The target is CIC11C00000003294.

Target sequence: MLSTTPYYAVIFTSKLQDLSEEDLLLYAKLSDRMVELAADQDGYLGVDSARNEVGITVSYWRDLESIKEWKTNSEHTMARNQRKLFYKHYNTRIAVVEREYEFGLI

Starting binder sequence: DEELRLRRTAFLLLIFILLVRDGKGNEEDVEEAAKAFFKLAKEQGKTKEETKEVMKEVFEDYEEANGEDLEDFKPEFEEVFEKLLKAAYSN

This is the structural model for those sequences.
């Protein structure tokens, strides 16, 4: 069923360390696994991501409680101090999505 | 830089092993990460024992960062890692 607004967006912005081609491939596989884990969480509504020099991942959630549970579970899998192995910089923002407009097919 | 690269790849191997334990990963990722880790260790001139020590340190750092006791998993992890290590250093 269609999610009604308001709902929440978690905006993760990052710049990667200078990873080898092999590490980039493995990082991408880990990233895919984390998205799969997020999709199994109660309250998950979707995700959008893209990476050039800056990587941006926006995940969408029903409520703040769902975000808190996902944050706890993802930090359990990816230990807090391990982020410096992959990122030169990262930032997380939580925002309310008050309206959505959509056109086109996936 | 050289140590960071090796520790990063060791961490990836650890995580993929943990994901398989939890029924949330696949063996192909473990194999690819292991291949990458041991290849890099050999390129850096690490002996078998030095390579084992790197993974031990990464495991311990992971335990500390999570604030969890992974003692129940440690024997299974060591068994999996020892098999991979033996295969990588067999001549």
């Amino acid at each position: 069923m269609l999610s009604t607004t308001p709902y929440y967006a978690v905006i993760f912005t990052s710049k990667l360390q200078d990873l080898s081609e092999e590490d980039l491939l493995l990082y991408a596989k880990l990233s895919d696994r984390m998205v799969e884990l997020a999709a199994d969480q109660d309250g998950y509504l979707g995700v959008d991501s893209a990476r050039n020099e800056v990587g941006i991942t926006v995940s969408y959630w029903r409520d703040l409680e769902s975000i808190k549970e996902w944050k706890t579970n993802s930090e359990h899998t990816m230990a807090r101090n391990q982020r410096k192995l992959f990122y030169k910089h990262y930032n997380t923002r939580i925002a309310v999505v008050e309206r959505e407009y959509e056109f086109g097919l996936i | 830089d050289e140590e960071l690269r090796l520790r990063r790849t060791a961490f990836l191997l650890l995580i993929f092993i943990l994901l398989v334990r939890d029924g949330k990963g696949n063996e192909e990722d473990v194999e690819e990460a292991a291949k990458a880790f041991f290849k890099l260790a050999k390129e850096q001139g690490k002996t078998k024992e030095e390579t084992k020590e790197v993974m031990k340190e990464v495991f311990e750092d992971y335990e500390e960062a999570n604030g969890e006791d992974l003692e129940d998993f440690k024997p299974e992890f060591e068994e999996v890692f020892e098999k991979l290590l033996k295969a990588a250093y067999s001549n």

All structures and binding effects here are model predictions, and experiments might show something different.

## Mutant 1: K24A+D29E

Binder loop residue K24 lies against target L37 and hydrogen-bonds through its backbone to target R33, while D29 in helix 2 forms a salt bridge with target K29. The mutant is predicted to match the starting design, which remains the current lead. A24 keeps the backbone bond, which needs no particular side chain, and E29 only grazes target L26 and K29. Neither the lysine's packing nor the salt bridge appears essential.

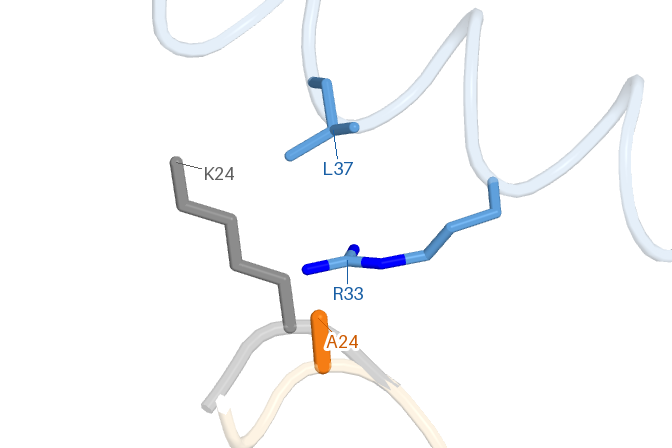
K24A beside target R33 and L37, with the old side chain gray, the new one orange and target residues blue. Only one of the repeated predictions is pictured each time, with dashes for its possible hydrogen bonds; only those that persist from model to model count as bonds in the text.

## Mutant 2: L12F+A65S

L12 in binder helix 1 rests on target L26 and F86, and A65 in helix 3 skims target A79 and N81. The pair seems to help predicted binding and becomes the current lead. F12 extends its reach to target D23, Y27 and L30, and S65 hydrogen-bonds to target N81. The ring probably fills this largely hydrophobic patch better than leucine, though the serine may share the credit.

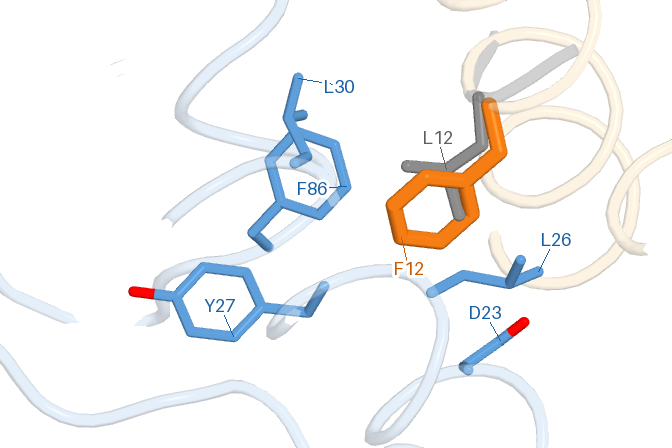
L12F among target D23, L26, Y27, L30 and F86.

## Mutant 3: L4F+F12Q+L19M+E32I

In helix 1, L4 brushes target Q17 and L85, F12 fills its patch, and L19 leans on target R33. E32 in helix 2 pairs with target K29. For this mutant, computed binding is far lower. F4, M19 and I32 all find packing, but the salt bridge goes and Q12 retains only target L26 and F86. A polar amide replacing the ring is a likely cause, though not an isolated one.

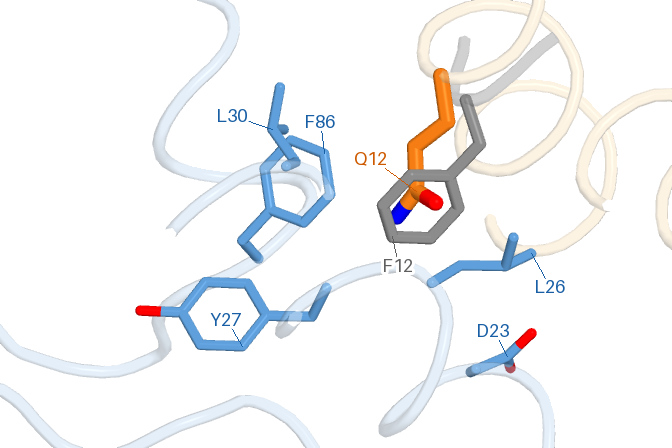
F12Q among target D23, L26, Y27, L30 and F86.

## Mutant 4: K39R+E68A

K39 in helix 2 forms a salt bridge with target E22, and loop residue E68 hydrogen-bonds to target H76. Predicted binding resembles that of the current lead, which stays. R39 preserves the bridge while A68 loses steady contact, suggesting that either positive side chain serves and that the glutamate's bond is dispensable.

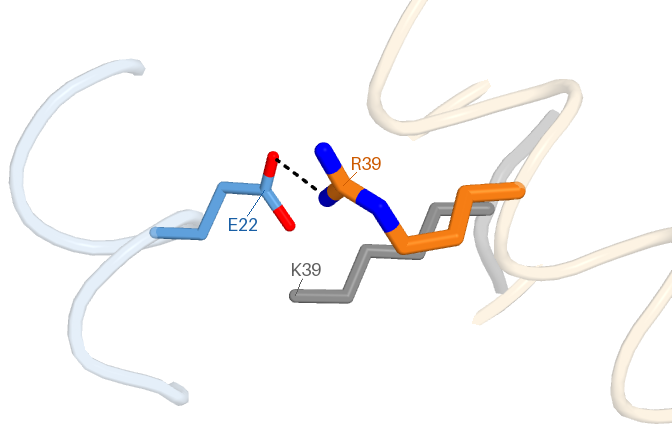
K39R beside target E22.

## Mutant 5: R8A+F16V

R8 in helix 1 forms a salt bridge with target D23, bonds to the backbone of target L85, and lies against target L19 and F86. F16 covers target K29 and L30. In the model, this mutant falls far short of the current lead. No reliable bound arrangement emerges, so new contacts cannot be read. Shrinking both side chains probably strips away too much anchoring.

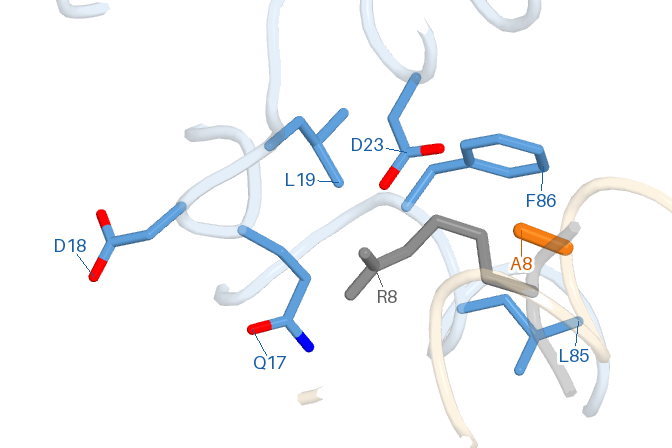
R8A with target Q17, D18, L19, D23, L85 and F86.

## Mutant 6: F11K+E68M

F11 in helix 1 nestles among target M78, Q82, L85 and F86, and E68 bonds to target H76. These edits seem to hurt predicted binding severely. K11 hydrogen-bonds to target Q82 but leaves M78, M68 rests on target H76, and binder S65 loses its bond. Since E68A was tolerated, the likelier problem is a charge placed among hydrophobic residues.

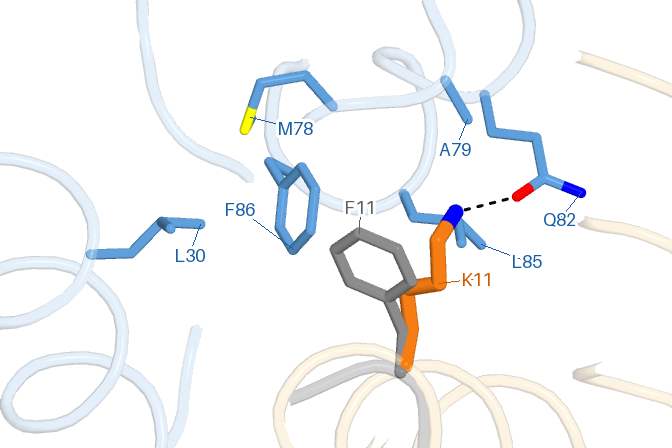
F11K with target L30, M78, A79, Q82, L85 and F86.

## Mutant 7: F11Y+F12M

These neighboring phenylalanines share target F86, with F11 also reaching target M78 and F12 reaching target L30. For the pair, modelled binding is steady, and the current lead stays. Y11 trades M78 for a bond to the backbone of target T77, and M12 keeps the old packing except for L30. An aromatic ring at 11 and a long, flexible hydrophobe at 12 apparently suffice.

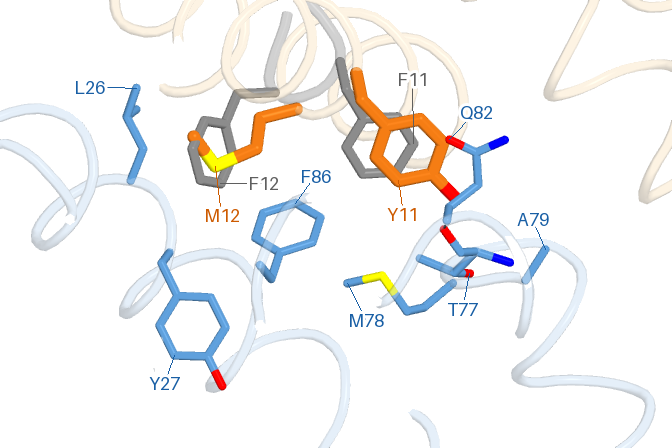
F11Y and F12M with target L26, Y27, T77, M78, A79, Q82 and F86.

## Mutant 8: E32D+A36V

In helix 2, E32 pairs with target K29, while A36 hardly reaches target E22 and L26. Predicted binding surpasses that of the current lead, and this mutant takes its place. D32 keeps the salt bridge, and V36 now sits against both target residues. Valine filling a gap is the more plausible explanation, although neither edit is tested alone.

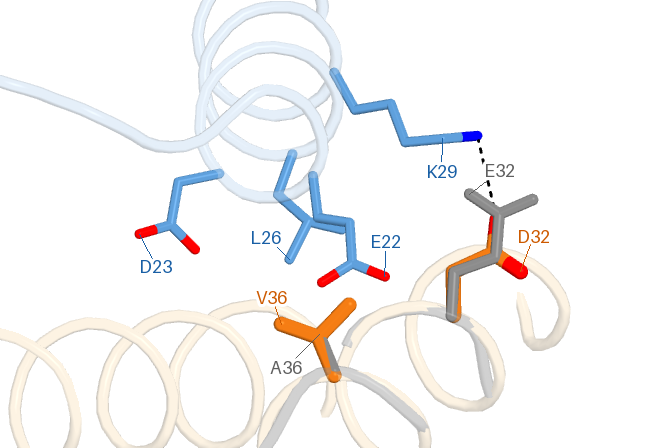
A36V and E32D with target E22, D23, L26 and K29.

## Mutant 9: R8Y+Y62N

R8 ties together target D23 and the L85 backbone, and Y62 in helix 3 bonds to the backbone of target H76 and T77. The mutant is predicted to underperform the current lead. Y8 hydrogen-bonds to D23 but loses the salt bridge and backbone bond, while N62 only skims target A79 and Q82. Both charge at 8 and reach at 62 may matter.

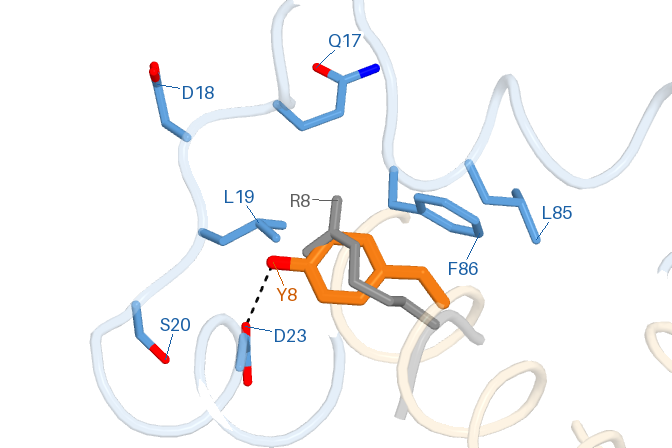
R8Y with target Q17, D18, L19, S20, D23, L85 and F86.

## Mutant 10: L4M+N26S+Y62A+S65D

L4 rests on target L85, and loop residue N26 grazes target R33. Y62 bonds to the target backbone, and S65 to target N81. Together, the edits seem to weaken predicted binding. M4, S26 and A62 make only glancing contact, and D65 lies against target A79 and N81 without a hydrogen bond. Losing helix 3's polar attachments probably contributes.

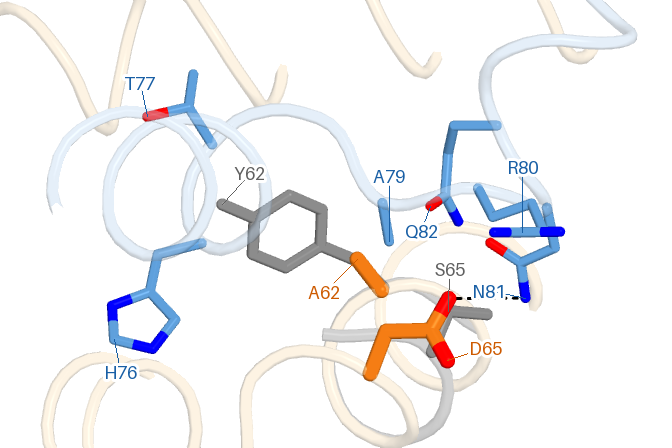
S65D and Y62A with target H76, T77, A79, R80, N81 and Q82.

## Mutant 11: L4E+S65N

L4 lies on target L85, and S65 hydrogen-bonds to target N81. For this pair, expected binding is lower. N65 keeps the bond, but E4 only brushes target K84 and L85, and binder I15 slips off target L30. Lost hydrophobic packing may be responsible, though a cost from the larger asparagine cannot be excluded.

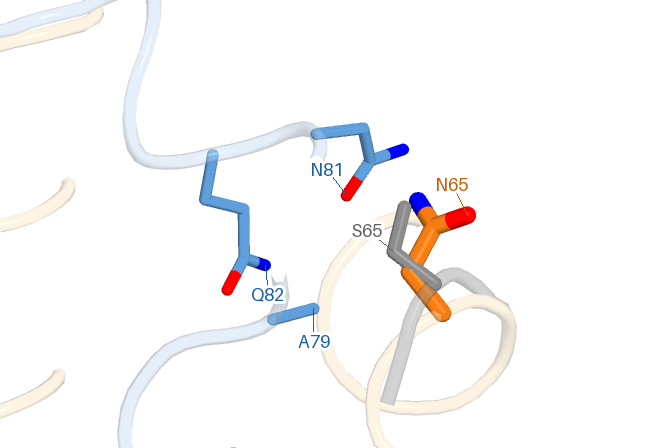
S65N with target A79, N81 and Q82.

## Mutant 12: L18Y+K24V+D32E+L40N

L18 in helix 1 and L40 in helix 2 have no lasting target contact. K24 touches target L37 and pairs with target D40, and D32 pairs with target K29. Computed binding exceeds that of the current lead, so all these edits carry forward. V24 packs against target R33 and L37, Y18 grazes target H76 and T77, and N40 stays clear. Both salt bridges go, while binder Y62 and S65 engage target Q82. Valine's compact packing may help, but the contacts single out no cause.

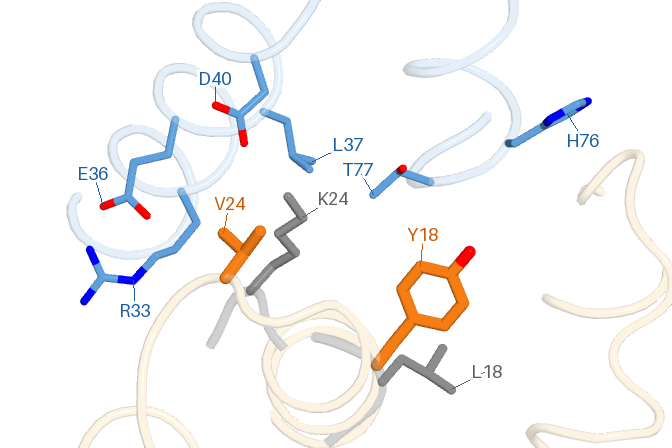
K24V and L18Y with target R33, E36, L37, D40, H76 and T77.

## Mutant 13: T9I+I15H

In helix 1, T9 skims target D23, and I15 sits between target L30 and T77. This mutant is predicted to bind far more weakly than the current lead. I9 remains peripheral. H15 leaves L30, meets target M78 and bonds to the T77 backbone, while binder Y62 loses its hold there. The polar ring probably suits this spot poorly and may displace the tyrosine.

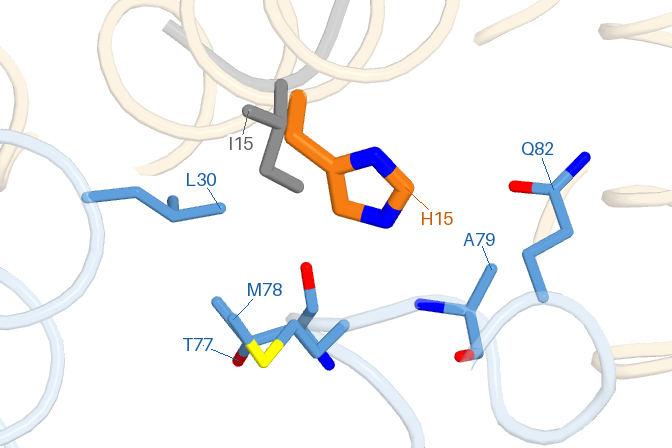
I15H with target L30, T77, M78, A79 and Q82.

## Mutant 14: R7K+R8H

R7 in helix 1 just reaches target L85, whereas R8 bridges to target D23 and packs against target L19 and F86. The pair seems to cost a great deal of predicted binding. K7 has no steady contact, H8 holds only L85, and binder R5 loses its links to target S20 and D23. Histidine, shorter and mostly neutral, likely cannot replace arginine's reach and charge.

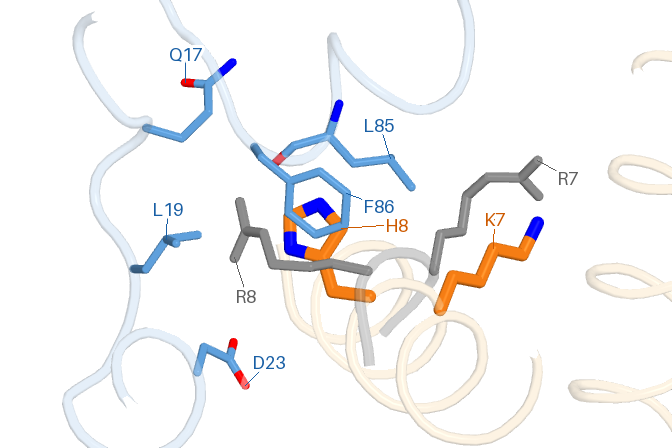
R8H and R7K with target Q17, L19, D23, L85 and F86.

## Mutant 15: R5F+I15L

R5 in helix 1 hydrogen-bonds to target S20 and forms salt bridges with target E22 and D23. I15 contacts target L30 and T77. For this mutant, modelled binding is lower. L15 keeps those partners and adds target M78 and F86, but F5 makes only light contact. Removing a positive charge from this acidic patch probably outweighs any extra packing.

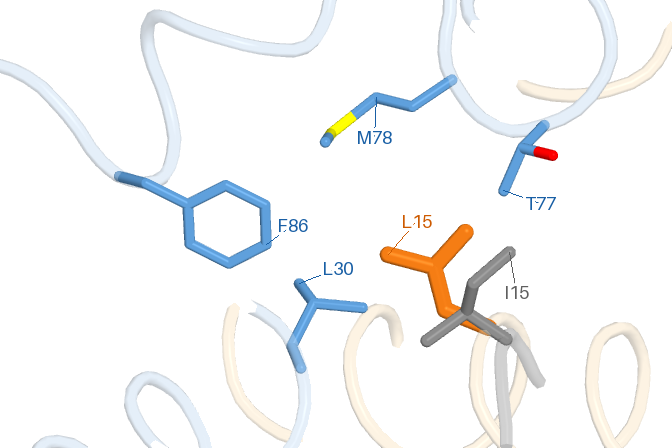
I15L with target L30, T77, M78 and F86.

## Mutant 16: F12I+V24H+D29Q+G67N

F12 fills its hydrophobic patch, V24 rests on target R33 and L37, and D29 pairs with target K29 and R33. Loop residue G67 has no steady partner. Predicted binding trails the current lead by a wide margin. I12 reaches only target L26 and F86, H24 keeps L37, Q29 loses the salt bridges, and N67 remains unengaged. The shrunken footprint at 12 echoes F12Q, but the other edits may add to the loss.

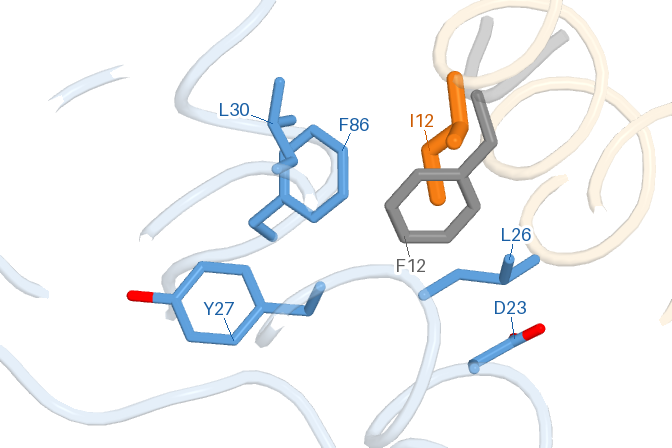
F12I among target D23, L26, Y27, L30 and F86.

## Mutant 17: E32L+Y62A

E32 grazes target L26 and K29, while Y62 bonds to the backbone of target T77 and lies against target Q82. The mutant is predicted to underperform the current lead. L32 gains packing with target L25, L26 and K29, but A62 scarcely reaches Q82 and binder S65 loses its bond there. As in the other mutants lacking Y62, a loosened helix 3 is the likely cost.

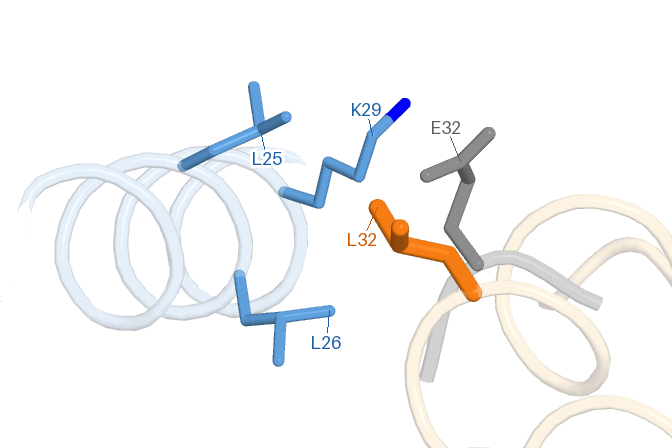
E32L with target L25, L26 and K29.

## The overall best design

Mutant 12 is the best design, with a confidently modelled interface and far better predicted binding than the start. It carries L12F+L18Y+K24V+A36V+L40N+A65S, with position 32 back to glutamate.

Final binder sequence: DEELRLRRTAFFLLIFIYLVRDGVGNEEDVEEAAKVFFKNAKEQGKTKEETKEVMKEVFEDYEESNGEDLEDFKPEFEEVFEKLLKAAYSN

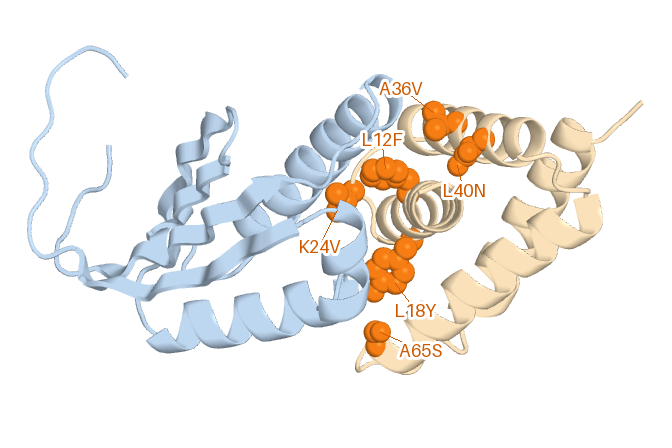
The final complex, with the target pale blue, the binder pale orange and side chains that differ from the start as orange spheres.

## What the target wants

The predictions favor a hydrophobic face on binder helix 1, set against target L26, Y27, L30, M78, L85 and F86. That means an aromatic ring at binder position 11, phenylalanine or possibly methionine at 12, an aliphatic side chain at 15, and keeping L4 and F16. Beside this face, they favor arginines at 5 and 8 toward the acidic patch around target D23.

At the edges, the favored binder has valines at 24 and 36, tyrosine at 62 to reach the backbone of target T77, and serine at 65 near target N81 and Q82. Position 39 accepts lysine or arginine, and the salt bridges to target K29 look optional.

The predictions argue against polar or charged residues at binder positions 11, 12 and 15, apart from tyrosine at 11, and against replacing R8 or shortening Y62. Extra contacts elsewhere do not appear to make up for those losses. Every mutant combines edits, so each single-position preference remains an inference.